Engineer: The target is the PABC domain of Arabidopsis thaliana polyadenylate-binding protein 3: PISKLTSSLASASPADRTRMLGEQLYPLVERHEPLHVAKVTGMLLEMDQAEILHLMESPEALKSKVSEALDVLRLSVD

The starting binder is an antibody Fv: VH: QITLKESGPTLVKPTQTLTLTCTFSGFSLDDPDVQLSWIRQPPGKALEWLASILVHDITLYNPSLKSRLTVTKDTSKNQVVLTMTNMDPVDTATYYCARFNQDSPSYWGQGTLVTVSS VL: DIQMTQSPSSLSTSVGDRVTITCRASQDIGSVLAWYQQKPGKAPKLLIYDATSLQSGVASRFSGSGSGTDFTFTISSLQPEDVATYFCQQMYGGDITFGQGTKLEIK

Predicted starting complex, target first:
């Protein structure tokens, strides 16, 4: 429920927003990259909130962004 | 050097809330490779993972216990707090906090026995 | 949810014997597996991490092998002080699960 998350984010502190986004994003990233999920999630959380929310609703955009993060980490997608 | 130590009550009555504190040193929870986890072990039984806290305070919970668990962090004191609601005698166990990393050694506290009884 | 099936559940053997304990994961976990020794009343002691890496200060008679779904822990020559329970543990993704343990005794 992205709309419920957005409402909760509006009333949260900046630190709470990052945690809330991370807890929602983590299982989505895990589907694509279980081994490096924590690192990739951390990298994606550096983006703007609007961009992160877009990734949560677009599996194709998320897959692409996970691949980009892995390339930055110099990790192979085997 | 990495150290972890569990503290809190050793005796809790059924239905009460257990609060345990892990005081740690020698590492940072800002490191994305690190997770600080709560593990328990009932007497004579297998170890059971309860919860973890990671970078950006992301928290993960054992799905079978998720509704009863909360993990929070106090960065100023290097402490992580586990709260477990509605304790029952079956929750009697030694509770550990531990630091895990996927490709490097784990580090464990000494554990604290929590008995749940009337 | 990744399940770890450890065998045997108990083992009784003689000093000097080779001991083998296995863990099988319900899915491919790469090499993200650790082996622990636990004696009564004590916290688990890490022996092997990343499937094959020996922890500093741990005797060389302990070793680990395997990747993917099948993992083996070996004591090349059992010593009296090795009487303990042994566990495997996986940490693939964010979940942590443990094997049920193998109680090792000397007959």
């Amino acid at each position: 429920p992205i709309s419920k998350l957005t409402s909760s984010l509006a009333s949260a502190s900046p630190a709470d927003r990052t945690r809330m986004l991370g807890e929602q994003l983590y299982p989505l990233v895990e589907r694509h990259e279980p081994l490096h999920v924590a690192k990739v999630t951390g990298m994606l959380l550096e983006m703007d909130q609007a961009e992160i929310l877009h990734l949560m609703e677009s599996p194709e955009a998320l897959k692409s962004k996970v691949s980009e993060a892995l390339d930055v980490l110099r990790l192979s997608v085997d | 050097q990495i150290t972890l130590k569990e503290s809190g009550p050793t005796l809790v009555k059924p239905t009460q809330t257990l609060t345990l504190t892990c005081t740690f040193s020698g590492f940072s929870l800002d490191d994305p490779d690190v997770q600080l986890s709560w593990i328990r072990q009932p007497p004579g039984k297998a170890l059971e993972w309860l919860a973890s806290i990671l970078v950006h305070d992301i928290t993960l919970y054992n799905p079978s216990l998720k509704s009863r668990l909360t993990v929070t962090k106090d960065t100023s004191k290097n402490q992580v707090v586990l709260t477990m609601t509605n304790m029952d005698p079956v929750d009697t166990a030694t509770y550990y906090c531990a630091r895990f990393n996927q490709d490097s050694p784990s580090y464990w506290g000494q554990g604290t026995l929590v008995t749940v009884s009337s | 949810d990744i399940q770890m099936t450890q065998s045997p559940s108990s083992l009784s053997t003689s000093v000097g014997d080779r001991v083998t304990i296995t863990c099988r994961a319900s899915q491919d976990i790469g090499s993200v597996l650790a082996w622990y020794q636990q004696k009564p009343g004590k916290a688990p002691k890490l022996l092997i991490y990343d499937a094959t890496s020996l922890q500093s200060g741990v005797a060389s008679r302990f070793s680990g092998s395997g990747s993917g779904t099948d993992f083996t822990f070996t004591i090349s020559s059992l010593q009296p002080e090795d009487v303990a329970t042994y566990f495997c543990q996986q940490m693939y993704g964010g979940d942590i699960t443990f094997g049920q343990g193998t109680k090792l005794e000397i007959k």

Where do they meet?

Analyst: On a mostly helical surface spanning target residues 15 to 45, including a loop at P34 and L35. Heavy and light chain residues carry H: and L:, target residues have no prefix, and numbering is sequential along each chain. All structures and binding effects here are computed, not measured.

Engineer: What do H:T59N, H:L60W and L:Y92W do together?

Analyst: Predicted binding is greatly reduced. Originally H:T59 hydrogen-bonds to E23, H:L60 rests against Y26, and L:Y92 covers P34 and L35. The variant has no reliable pose, so crowding by the tryptophans is only a guess.

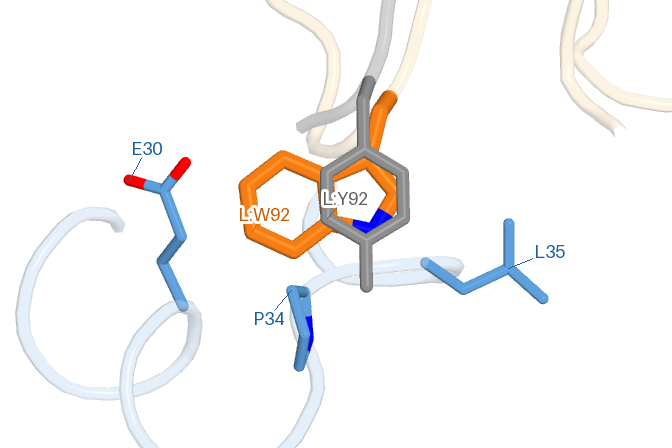
L:Y92W near E30, P34 and L35, with the old side chain gray, the new one orange and target residues blue. In every panel, a dashed line is a polar contact in that particular model; the discussion ignores those that don't recur across predictions.

Engineer: How about H:H56K with H:Q102R?

Analyst: That comes out behind in the prediction. H:H56 normally touches T18 and L45, and H:Q102 hydrogen-bonds to the L35 backbone. Positive charges may suit these leucine-lined spots poorly, though the new contacts are uncertain.

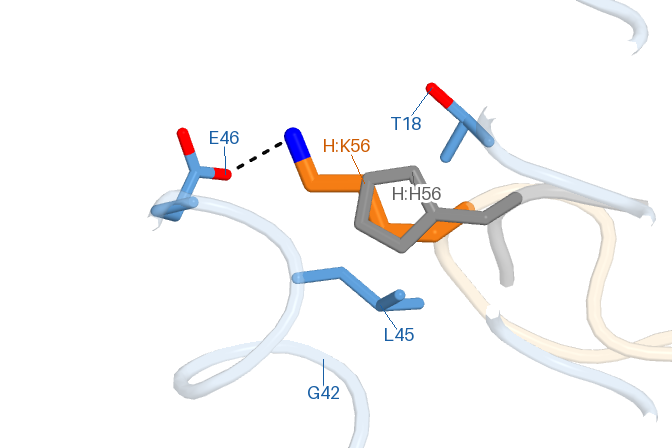
H:H56K with T18, G42, L45 and E46.

Engineer: And H:L54Y, H:D57Y and H:I58R, all in CDR-H2?

Analyst: Predicted affinity falls sharply. The original residues lie against Y26, R19 and the G22–E23 stretch, respectively. Three larger side chains may not fit along that helix, but no dependable pose confirms it.

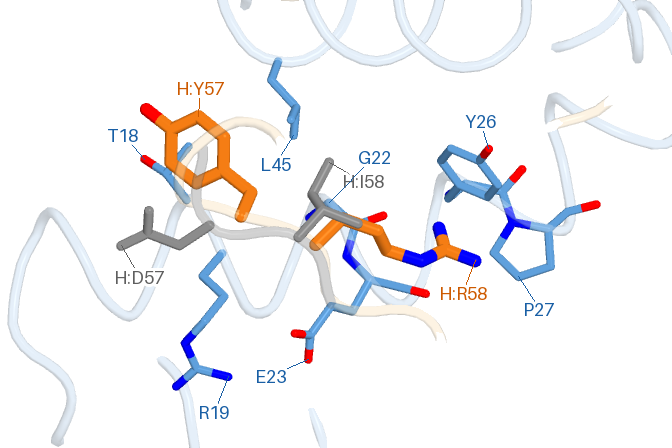
H:I58R and H:D57Y overlaid on the earlier pose, near R19, G22, E23 and Y26.

Engineer: What about H:D33E with L:G93I?

Analyst: A large predicted loss, with no clear placement. H:D33 forms a salt bridge with K39, and L:G93 a backbone hydrogen bond with P34. Glutamate keeps the charge but reaches farther, while isoleucine adds bulk and restricts the backbone. Either could be responsible.

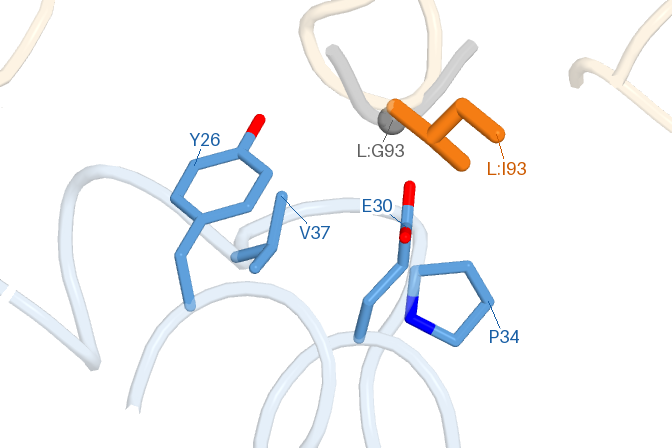
L:G93I with Y26, E30, P34 and V37.

Engineer: The next round pairs H:D57R with H:I58L.

Analyst: Predicted binding is greatly improved, making this the best design so far. Position H:57 moves from R19 to A15, and H:L58 keeps G22 while trading E23 for A38, T41 and L45. The pose shifts, bringing H:V55 against G42 and costing H:T59 a hydrogen bond to E23. Neither substitution can be credited from this round alone.

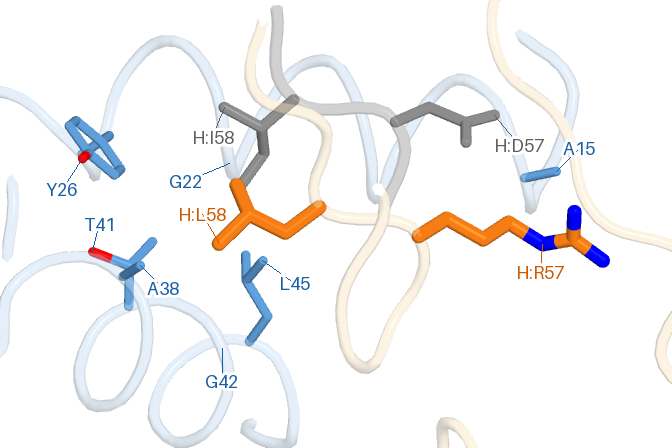
H:I58L and H:D57R with A15, G22, A38, T41 and L45.

Engineer: From there, what do H:R57D and L:G94F give?

Analyst: Much lower predicted affinity, and no trustworthy pose. The arginine beside A15 is removed, and a large ring replaces a glycine that only grazes A38. Charge reversal and crowding are both plausible causes.

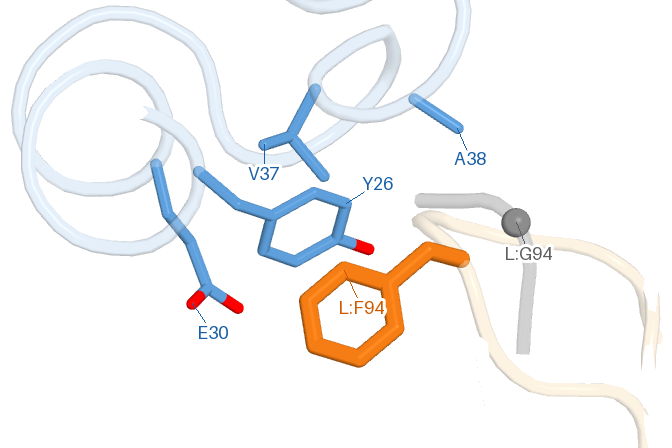
L:G94F overlaid on the earlier pose, near Y26, E30, V37 and A38.

Engineer: What about H:L58I, H:T59V and L:Y92L?

Analyst: Predicted affinity rises, and all three carry forward. The pose shifts again, returning H:I58 to G22 and E23. Where H:T59 only brushes R19, H:V59 hydrogen-bonds to E23 through its backbone. L:L92 covers P34 and L35 as tyrosine does, so that contact needs no ring. H:L54 also gains Y26, and H:H56 regains T18. Since isoleucine is back, the arginine looks the likelier source of the earlier gain.

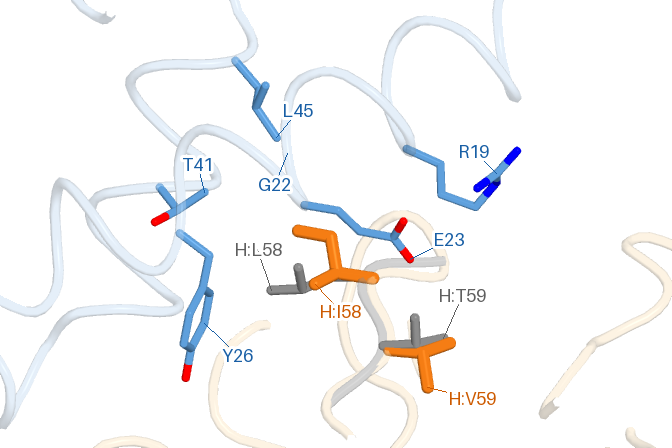
H:L58I and H:T59V near R19, G22 and E23, with the old binder overlaid on the new pose.

Engineer: And H:D33R alone?

Analyst: It comes out far behind in the prediction. Aspartate pairs with K39, whereas arginine would put like charges together. The variant cannot be placed reliably, but losing that salt bridge is the natural explanation.

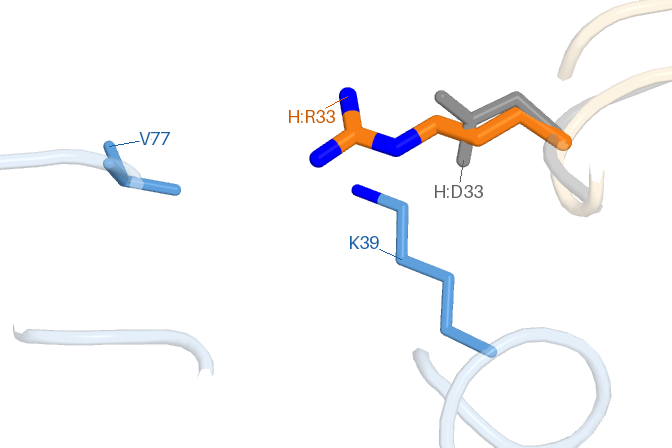
H:D33R overlaid on the earlier pose, with K39 and V77.

Engineer: What happens with H:V55S and H:P105A?

Analyst: Predicted binding is strongly reduced. H:V55 only skims A38, and neither H:P105 nor the replacements contact the target consistently, so direct contacts don't explain it. Elsewhere, H:V59 and H:Q102 lose their hydrogen bonds and L:L92 leaves L35, suggesting that one or both original residues support the loop shapes.

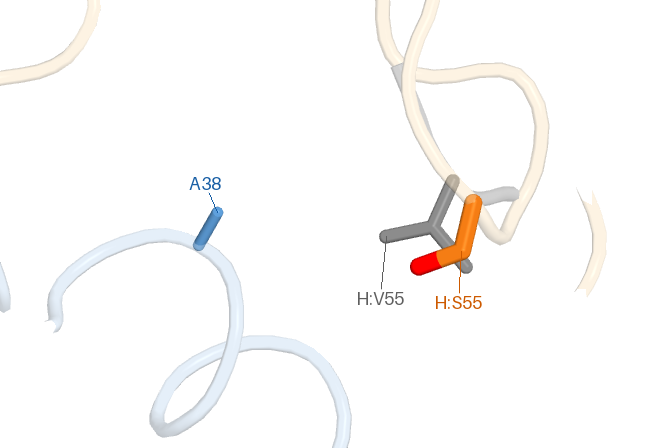
H:V55S with A38.

Engineer: What does L:G30Y do in CDR-L1?

Analyst: It brings a predicted gain and joins the best design so far. Glycine makes no lasting target contact, while tyrosine reaches L35. Its ring probably buries more of that hydrophobic side chain, alongside L:L92.

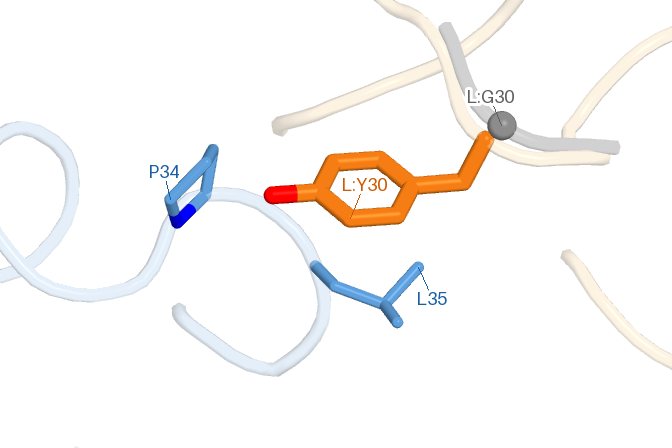
L:G30Y with P34 and L35.

Engineer: How do H:H56D and H:I58H fare?

Analyst: Predicted affinity falls steeply, and the binder sits differently. H:D56 holds neither T18 nor L45, and H:H58 hydrogen-bonds to R74 instead of lying against G22 and E23. These more polar replacements seem unable to sustain the original packing.

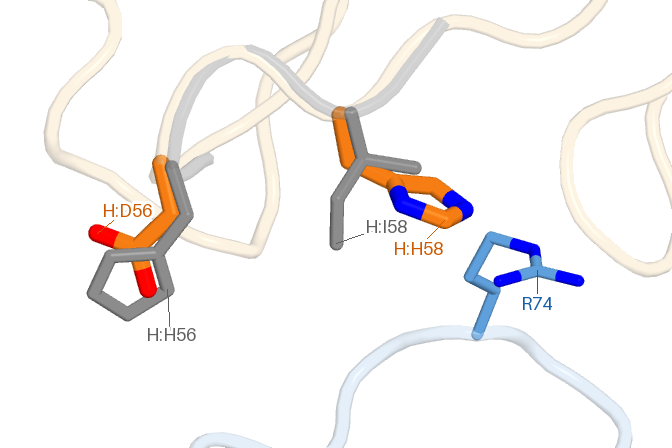
H:I58H and H:H56D with R74, the old binder overlaid on the new pose.

Engineer: And H:P32E, H:R57D and H:V59T?

Analyst: A predicted loss. H:E32 touches K39 as proline does, and H:T59 adds a hydrogen bond to E23. However, H:R57 hydrogen-bonds to the A15 backbone and forms a salt bridge with D16, despite lying against the positive R19, while H:D57 keeps only the R19 contact. Losing those links may explain the result, though this round doesn't isolate it.

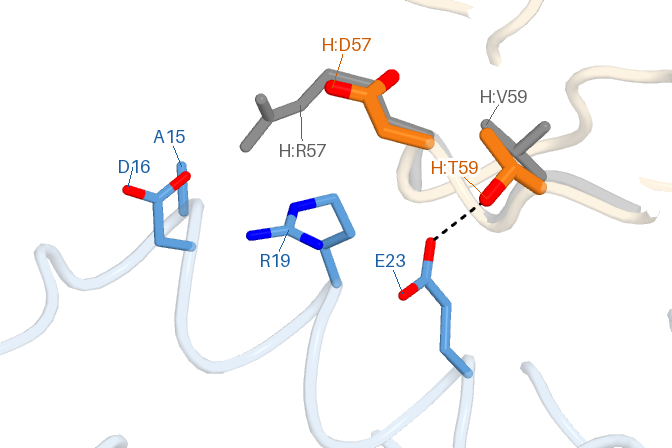
H:R57D and H:V59T with A15, D16, R19 and E23.

Engineer: What about the single substitution H:L60Y?

Analyst: Predicted affinity is much lower. Tyrosine gives up leucine's packing against Y26 for a hydrogen bond to E30. H:R57 also loses its A15 bond and R19 packing, and L:G93 loses the backbone bond it now makes to Y26. One new polar contact apparently cannot repay that disruption.

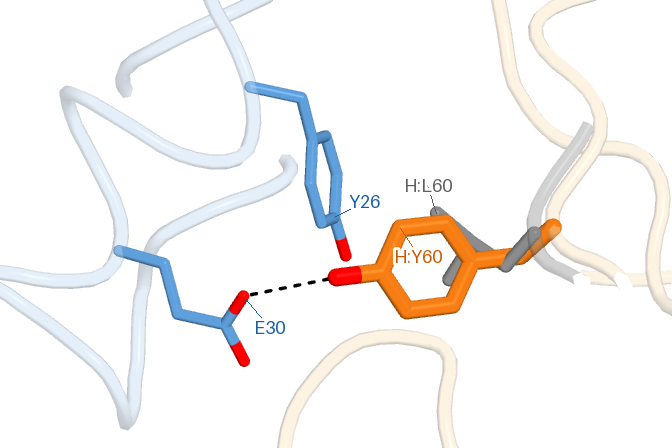
H:L60Y with Y26 and E30.

Engineer: And H:I58Y?

Analyst: Predicted binding is reduced. Tyrosine keeps G22, leaves E23 and spreads over A38, T41, G42 and L45. The pose shifts, and although other contacts form, H:P32 leaves K39, H:L54 leaves Y26 and H:H56 leaves T18. The ring's wider reach seems to come at its neighbours' expense.

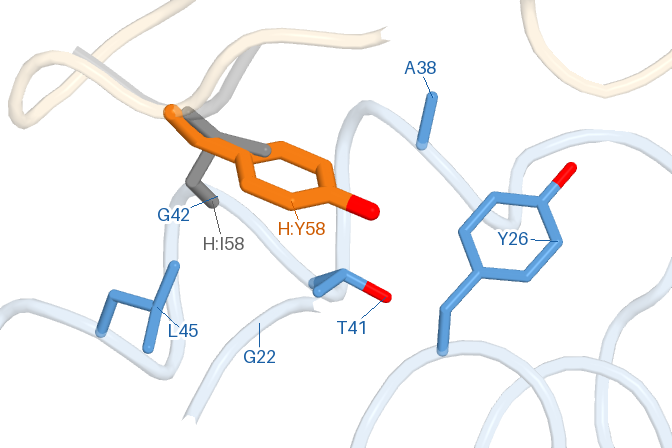
H:I58Y near G22, A38, T41, G42 and L45, with the old binder overlaid on the new pose.

Engineer: What does L:L92W give?

Analyst: A large predicted loss. Leucine sits against P34 and L35, while tryptophan yields no credible pose. Tyrosine also makes those contacts, so the trouble is probably tryptophan's size or shape. It may have contributed in the first round too.

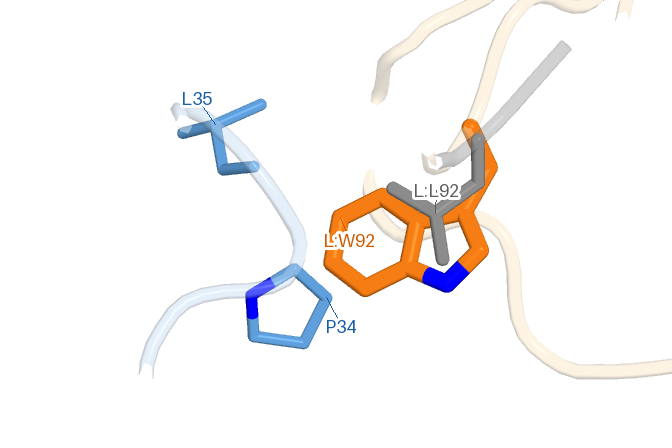
L:L92W with P34 and L35.

Engineer: What about H:I58Y together with L:G93Y?

Analyst: The pair comes out far behind in the prediction. H:I58 normally meets G22 and E23, and the L:G93 backbone bonds to Y26, but the variant's contacts are unresolved. H:I58Y alone costs less, which suggests that replacing the glycine adds its own penalty.

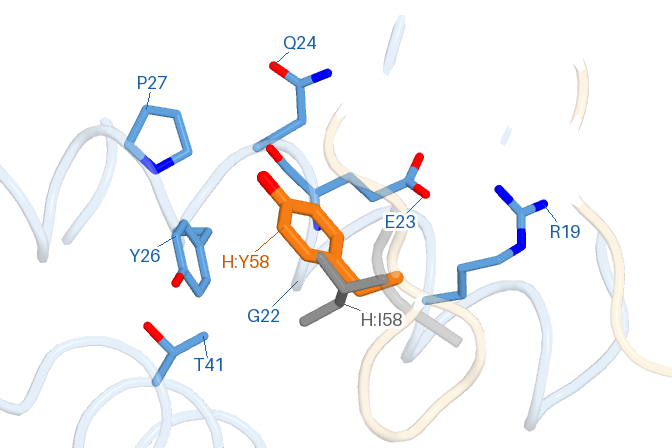
H:I58Y overlaid on the earlier pose, near R19, G22, E23 and Y26.

Engineer: Which design ranks highest overall?

Analyst: The one carrying H:D57R, H:T59V, L:G30Y and L:Y92L: VH: QITLKESGPTLVKPTQTLTLTCTFSGFSLDDPDVQLSWIRQPPGKALEWLASILVHRIVLYNPSLKSRLTVTKDTSKNQVVLTMTNMDPVDTATYYCARFNQDSPSYWGQGTLVTVSS VL: DIQMTQSPSSLSTSVGDRVTITCRASQDIYSVLAWYQQKPGKAPKLLIYDATSLQSGVASRFSGSGSGTDFTFTISSLQPEDVATYFCQQMLGGDITFGQGTKLEIK

Its predicted binding is greatly improved over the start, and its interface is modelled with confidence.

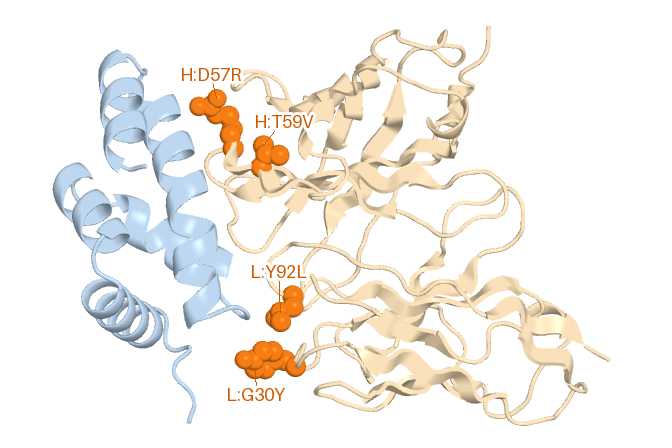
The final complex, with the target pale blue, the binder pale orange and side chains that differ from the start as orange spheres.

Engineer: So what does this target want from a binder?

Analyst: The predictions favor two charge pairs: arginine at H:57 for D16, and aspartate at H:33 for K39. Between them, they favor medium-sized hydrophobic side chains, with H:I58 against G22 and E23 and both H:L54 and H:L60 against Y26. H:H56 covers T18 and L45, and H:V59 needs only its backbone to bond to E23. At the P34–L35 loop, the preferred set is leucine at L:92, tyrosine at L:30, and H:Q102 bonding to the backbone.

They disfavor arginine at H:33, tyrosine at H:58 or H:60, and tryptophan at L:92. With less certainty, since the evidence comes from combined substitutions, they favor keeping the glycines at L:93 and L:94, avoiding lysine or aspartate at H:56, and leaving H:V55 and H:P105 in place.